# Side-chain replacements in a minibinder against TsaE

Our target is the tRNA threonylcarbamoyladenosine biosynthesis protein TsaE, from Bacteroidota.

Here is its sequence: MTLRKPSGAEEVARLILQSHAEARIFAFTGGLGAGKTTLIKALCTVLGVADPTSSPSFAIVNEYRTGSGDPLFHFDLYRLKDPEELEGIGFEEYLDSGHYCFIEWPELAADLLPPGTLHVSLEVAPNGVRTVKLEVR

And here is the 78-residue minibinder we start with: MSELEREIARLRRRFNELARRVDSPAVPRYQENIRENLQLIRNAGPEKRREYKRYLRRILKLFIRFLERKLREEERRR

Every structure and binding change we discuss is a computational prediction, with nothing measured.

## Y to Q at position 52, R to M at position 58

We begin with two replacements in the binder's third helix. Y52 rests against target L32, while R58 lies along target Y78 and hydrogen bonds to the backbone of Y78 and L80.

Predicted binding is weaker, so the starting design remains our incumbent, the best so far. The mutant has no reliable pose. Methionine cannot donate those hydrogen bonds, but losing the tyrosine ring could matter as much.

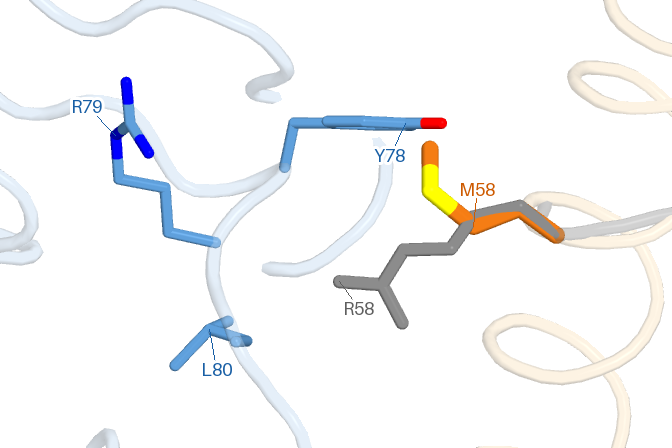
R to M at position 58, overlaid on the incumbent's pose, with the old side chain gray, the new one orange, and target Y78, R79 and L80 blue. These views use one predicted model apiece and draw its polar contacts as dashes; only those that persist from model to model count as bonds in the text.

## R to L at position 58, F to L at position 66

Now leucine replaces both R58 and F66. Farther along the third helix, F66 covers target L80, D82, P83, L86 and L108.

The pair is computed to be unfavorable, and we leave it behind. Its placement is uncertain; the smaller leucine may cover that broad patch less well, though we cannot separate the two replacements.

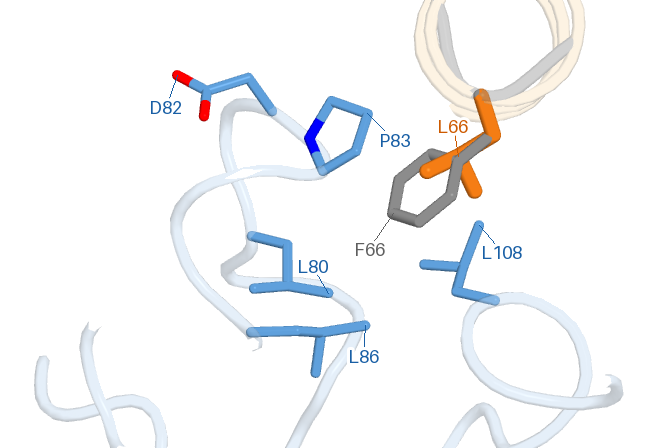
F to L at position 66, overlaid on the incumbent's pose near target L80, P83 and L108.

## I to A at position 59, L to R at position 62

In the middle of the same helix, I59 touches target Y78 and W105, and L62 meets target K81 and L108.

Here predicted binding weakens, and the incumbent stays. With no trustworthy pose, we can only infer that shrinking one hydrophobic side chain and charging another spoils their packing.

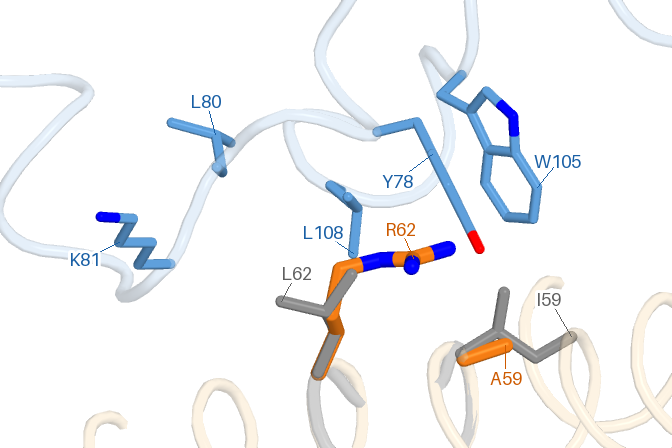
I to A at position 59 and L to R at position 62, overlaid on the incumbent's pose near target Y78, W105 and L108.

## N to D at position 33, Y to R at position 55

N33, in the binder's second helix, touches target W105 and hydrogen bonds to E107. Binder Y55, in the third, contacts target L32, Y78 and W105, hydrogen bonding to the last.

This mutant is computed to be unfavorable and is dropped. Its contacts are uncertain, but aspartate would plausibly trade a hydrogen bond to target E107 for charge repulsion.

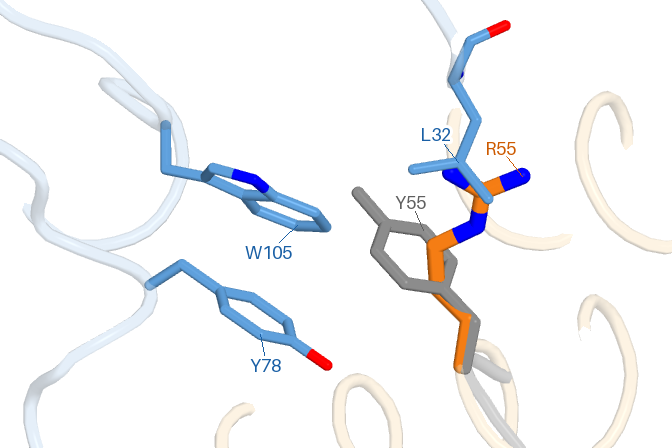
Y to R at position 55, overlaid on the incumbent's pose near target L32, Y78 and W105.

## E to A at position 36, L to S at position 40

Next, two side chains in the second helix get smaller. E36 has no consistent partner, and L40 only grazes target L32.

Predicted binding is stronger, and this mutant becomes the incumbent. A36 sits against target G30, and S40 hydrogen bonds to the backbone of target L32. Binder N37 now bonds to that backbone too and touches target G31, although some contacts elsewhere disappear. Together, the smaller residues probably let the helix settle against this glycine-rich loop.

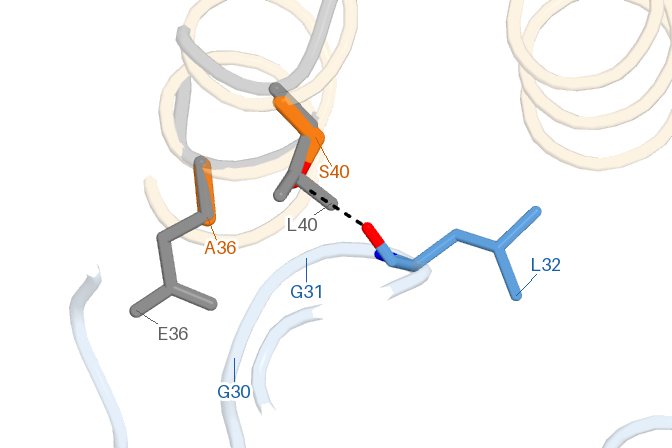
E to A at position 36 and L to S at position 40, beside target G30, G31 and L32.

## L to E at position 62

In our new incumbent, binder L62 leans on target W105. We change it alone, to glutamate.

Predicted binding is much weaker, so leucine stays. No dependable pose emerges, but burying a charge against a hydrophobic surface is a likely cost, consistent with the earlier mutant carrying arginine here.

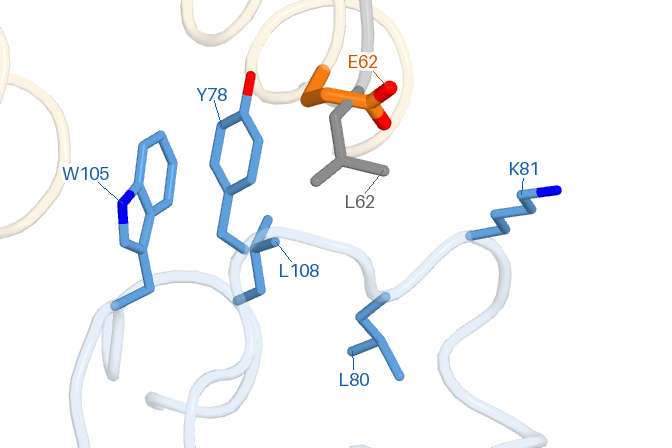
L to E at position 62, among target Y78, K81, W105 and L108.

## Y to L at position 52, R to K at position 58

These replacements preserve hydrophobic character and positive charge, respectively. Binder Y52 still touches target L32, and R58 both contacts and hydrogen bonds to target Y78.

The combination is computed to be unfavorable, and we keep neither. We lack a reliable structure to explain it; side-chain shape may matter at either position.

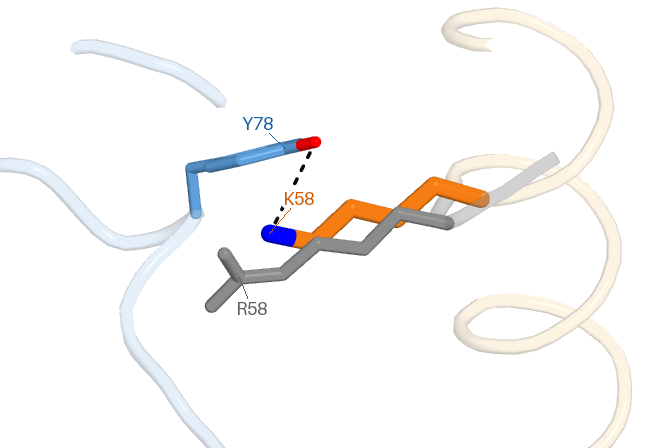
R to K at position 58, next to target Y78.

## S to H at position 40, F to Y at position 66

Both binder side chains grow here. S40 bonds to the backbone of target L32, while F66 contacts target L80, D82, P83 and L108.

Predicted binding is far weaker, leaving the incumbent in place. The mutant cannot be positioned with confidence. Histidine may crowd the target loop, or tyrosine's hydroxyl may be awkward to bury.

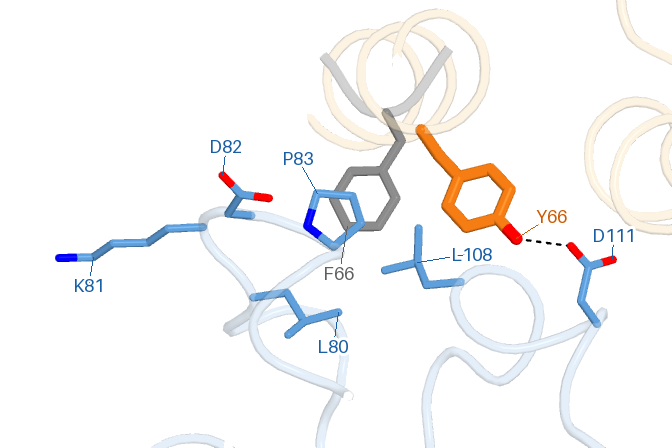
F to Y at position 66, near target L80, D82, P83 and L108.

## N to L at position 37, F to G at position 63

Binder N37 holds the target loop at G31 and L32. Over in the third helix, F63 lies against target W105 and L108.

This pair is computed to be strongly unfavorable and is set aside. Without a credible pose, chemistry offers two explanations: leucine's side chain cannot hydrogen bond, and glycine removes a ring while tending to destabilize helices.

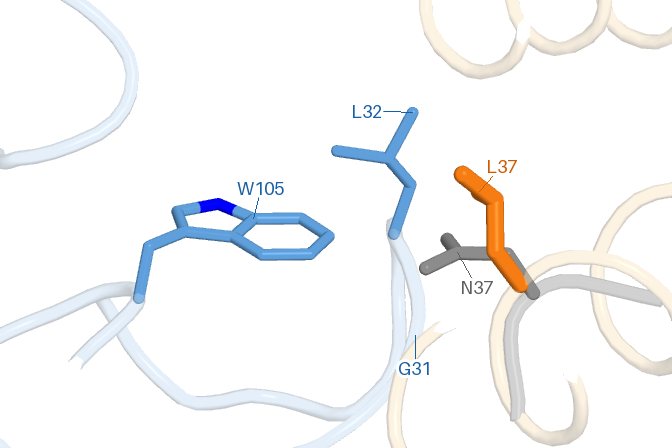
N to L at position 37, beside target G31, L32 and W105.

## R to M at position 29, N to I at position 43

These positions lie toward opposite ends of the second helix. R29 touches target E107 but sits near the like charge of target R137; N43 just brushes target V124.

Predicted binding is much stronger, and both replacements join the incumbent. M29 nestles among target P106, E107, A110, L113 and H119, while I43 meets target V124 and P126. Binder S24 and P25 also engage target D111. Added hydrophobic packing and relief of repulsion probably both contribute.

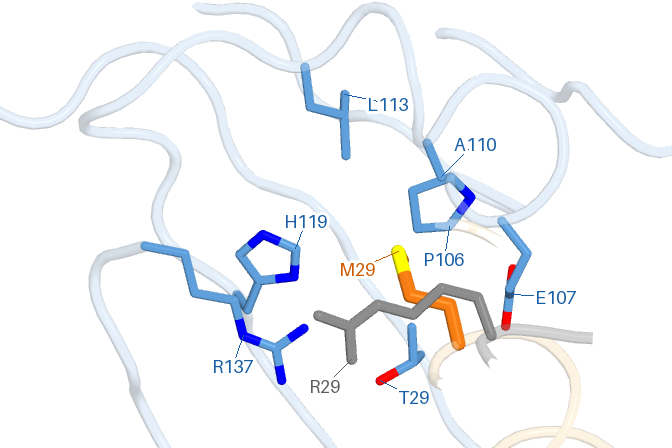
R to M at position 29, among target P106, E107, A110, L113, H119 and R137.

## M to Q at position 29

Now we change only M29, which occupies that target pocket between P106 and H119. Glutamine is similar in length, but polar.

The replacement is computed to be unfavorable, so we retain methionine. Q29 keeps only the contact with target E107, suggesting that the pocket prefers a nonpolar occupant, beyond simply an uncharged one.

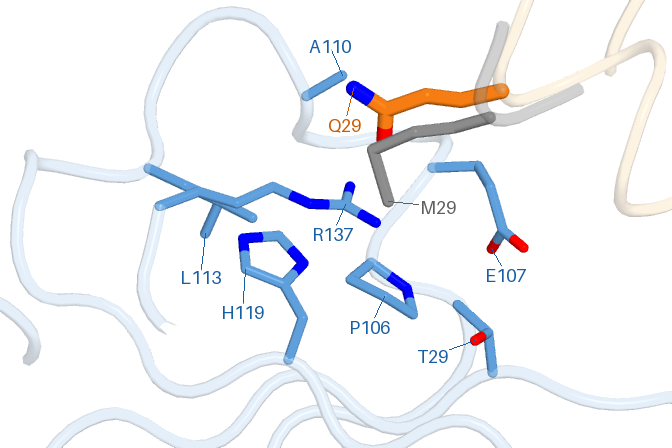
M to Q at position 29, with target P106, E107, A110, L113 and H119.

## R to D at position 35, R to F at position 58

R35, in the second helix, forms a salt bridge with target E123. Binder R58 hydrogen bonds to target Y78.

We get far weaker predicted binding and keep the incumbent. D35 has no steady partner, while F58 touches target Y78 and W105. The lost bridge is a plausible cause, despite a new one between binder E32 and target R137, but phenylalanine may share the blame.

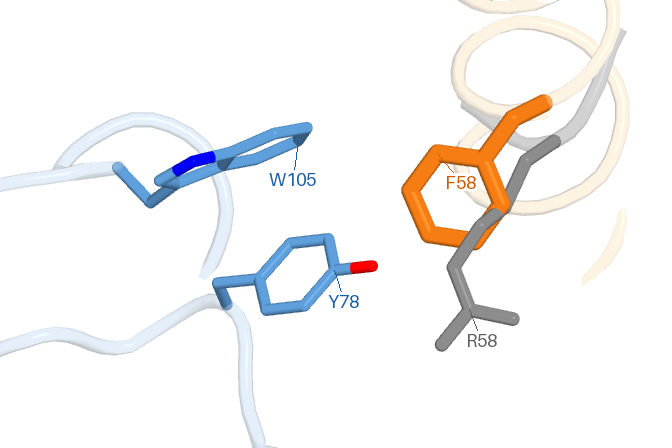
R to F at position 58, beside target Y78 and W105.

## N to E at position 33

Binder N33 rests on target E107 and hydrogen bonds to it. Glutamate adds length and a negative charge.

This is computed to be highly unfavorable, and asparagine stays. E33 gains a hydrogen bond to the backbone of target G30 and a salt bridge with target K36, yet remains beside E107. Repulsion there likely outweighs the gains, which also fits the earlier aspartate mutant.

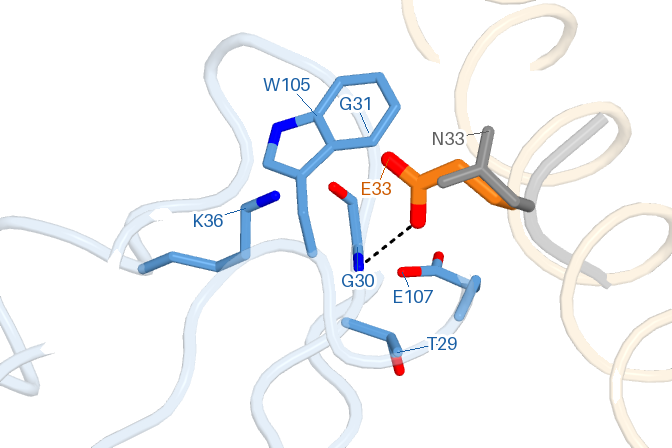
N to E at position 33, near target G30, K36 and E107.

## N to Y at position 37, Q to M at position 39

Binder N37 touches target G31 and bonds to the L32 backbone. Nearby on the second helix, Q39 skims target V124 and P126.

Predicted binding comes out much weaker; neither replacement is kept. Y37 contacts target G31, L32 and W105 without the hydrogen bond, and M39 remains marginal. As with leucine at position 37, the missing bond may matter, though neither mutant isolates it.

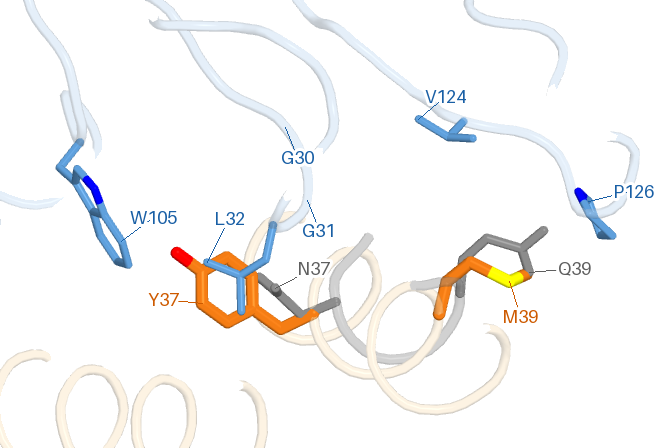
N to Y at position 37 and Q to M at position 39, with target G31, L32, W105, V124 and P126.

## Y to N at position 30, R to E at position 65

Y30, in the second helix, lies against target E107. R65, in the third, hydrogen bonds to the backbone of target K81.

Together these are computed to be very unfavorable, so the incumbent holds. The pose is unresolved, but glutamate cannot donate arginine's hydrogen bond, and asparagine may offer too little packing surface.

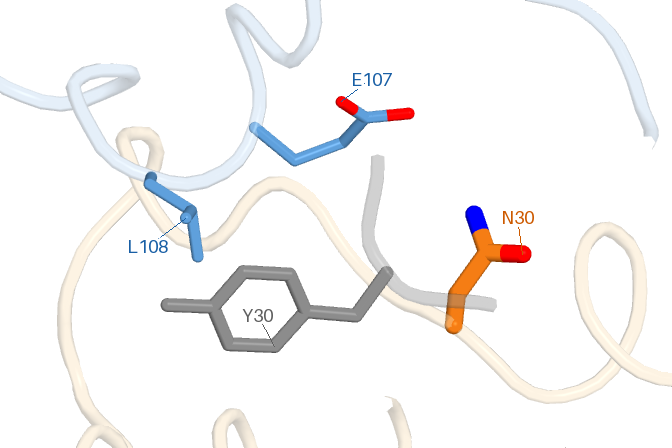
Y to N at position 30, overlaid on the incumbent's pose near target E107 and L108.

## M to K at position 29, F to Y at position 66

We return to binder M29, in the pocket around target A110, and binder F66, now touching target P83 and L108.

Predicted binding is far weaker, and we discard the mutant. Y66 keeps both contacts, whereas K29 touches only A110 and brings positive charge near target R137. That points toward lysine, although tyrosine could also carry a cost.

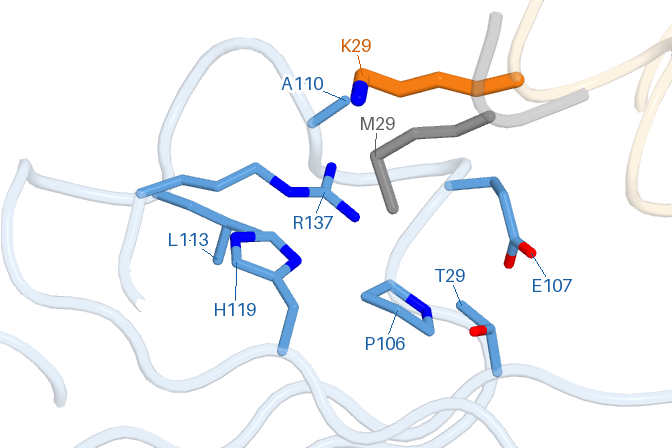
M to K at position 29, near target A110, L113 and R137.

## F to L at position 15

This replacement is in the binder's first helix, where F15 makes no consistent contact with the target.

It is computed to be favorable, giving us a new incumbent. L15 has no steady target partner either, though binder F63 gains a contact with target E107. The contacts do not really explain the result; a shift in the binder's own packing is possible.

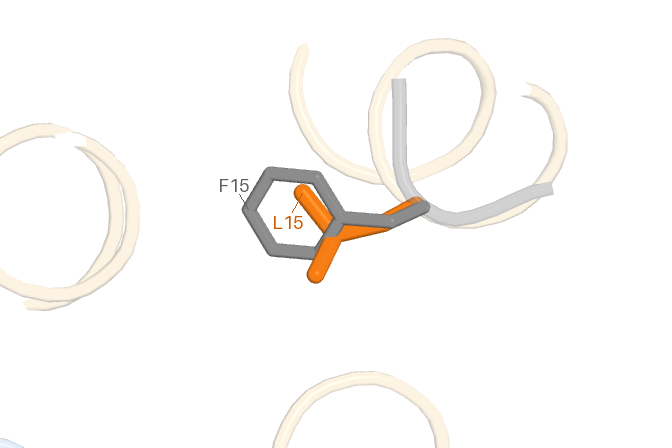
F to L at position 15, with no target residue close enough to draw.

## Y to E at position 55, R to E at position 58

Here two glutamates enter the third helix. Y55 currently touches target L32 and W105, and R58 contacts and hydrogen bonds to target Y78.

Predicted binding is stronger, and we keep both. E55 retains the contact with target L32, E58 hardly reaches Y78, and binder N37 gains packing against L32. These contacts leave the gain largely unexplained. Evidently arginine at position 58 is dispensable in this setting, and every earlier loss involving it came with a second replacement.

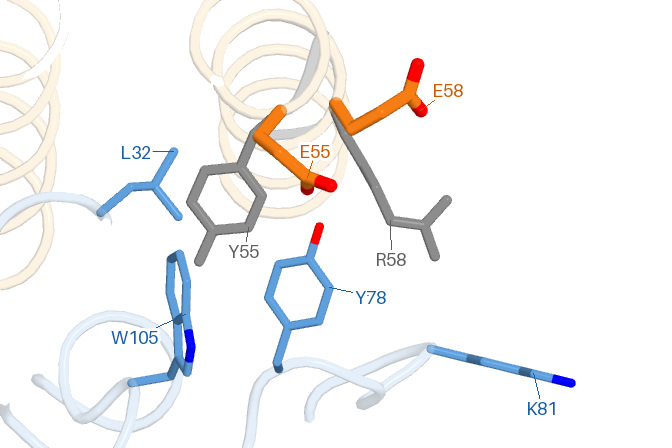
Y to E at position 55 and R to E at position 58, near target L32, Y78, K81 and W105.

## What the predictions favor

That mutant is the best overall, with much stronger predicted binding than the start. It carries L15, M29, A36, S40, I43, E55 and E58.

Its sequence is: MSELEREIARLRRRLNELARRVDSPAVPMYQENIRANLQSIRIAGPEKRREYKRELREILKLFIRFLERKLREEERRR

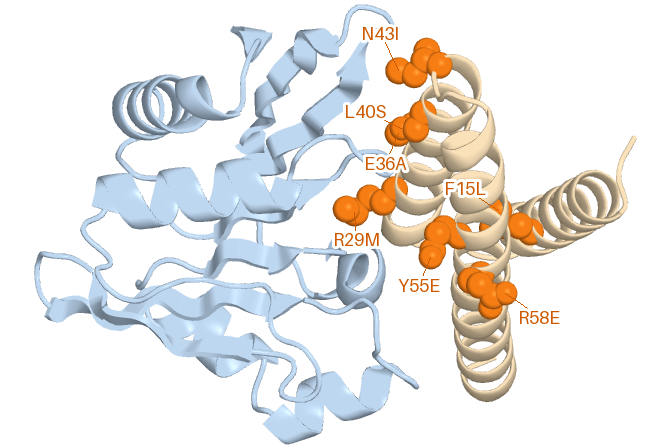
The final complex, with the target pale blue, the binder pale orange, and side chains that differ from the start as orange spheres.

On the binder's second helix, the predictions favor hydrophobic ends: methionine at position 29, in the pocket by target A110 and L113, and isoleucine at 43, against target V124 and P126. Between them, they favor small residues at 36 and 40, hydrogen bond donors at 37 and 40 for the target L32 backbone, neutral asparagine at 33 for target E107, and arginine at 35 for target E123.

On the third helix, they favor hydrophobic I59, L62, F63 and F66 over target Y78, P83, W105 and L108, with binder R65 bonding to the target backbone and K70 pairing with target D111. Glutamates at 55 and 58 are favored as a pair, and so is leucine at 15, away from the interface.

The clearest things to avoid, because single replacements test them, are a polar residue at position 29 and negative charge at 33 or 62. Paired replacements also caution against bulk at 37 or 40 and against changing F66, though with less certainty about the cause.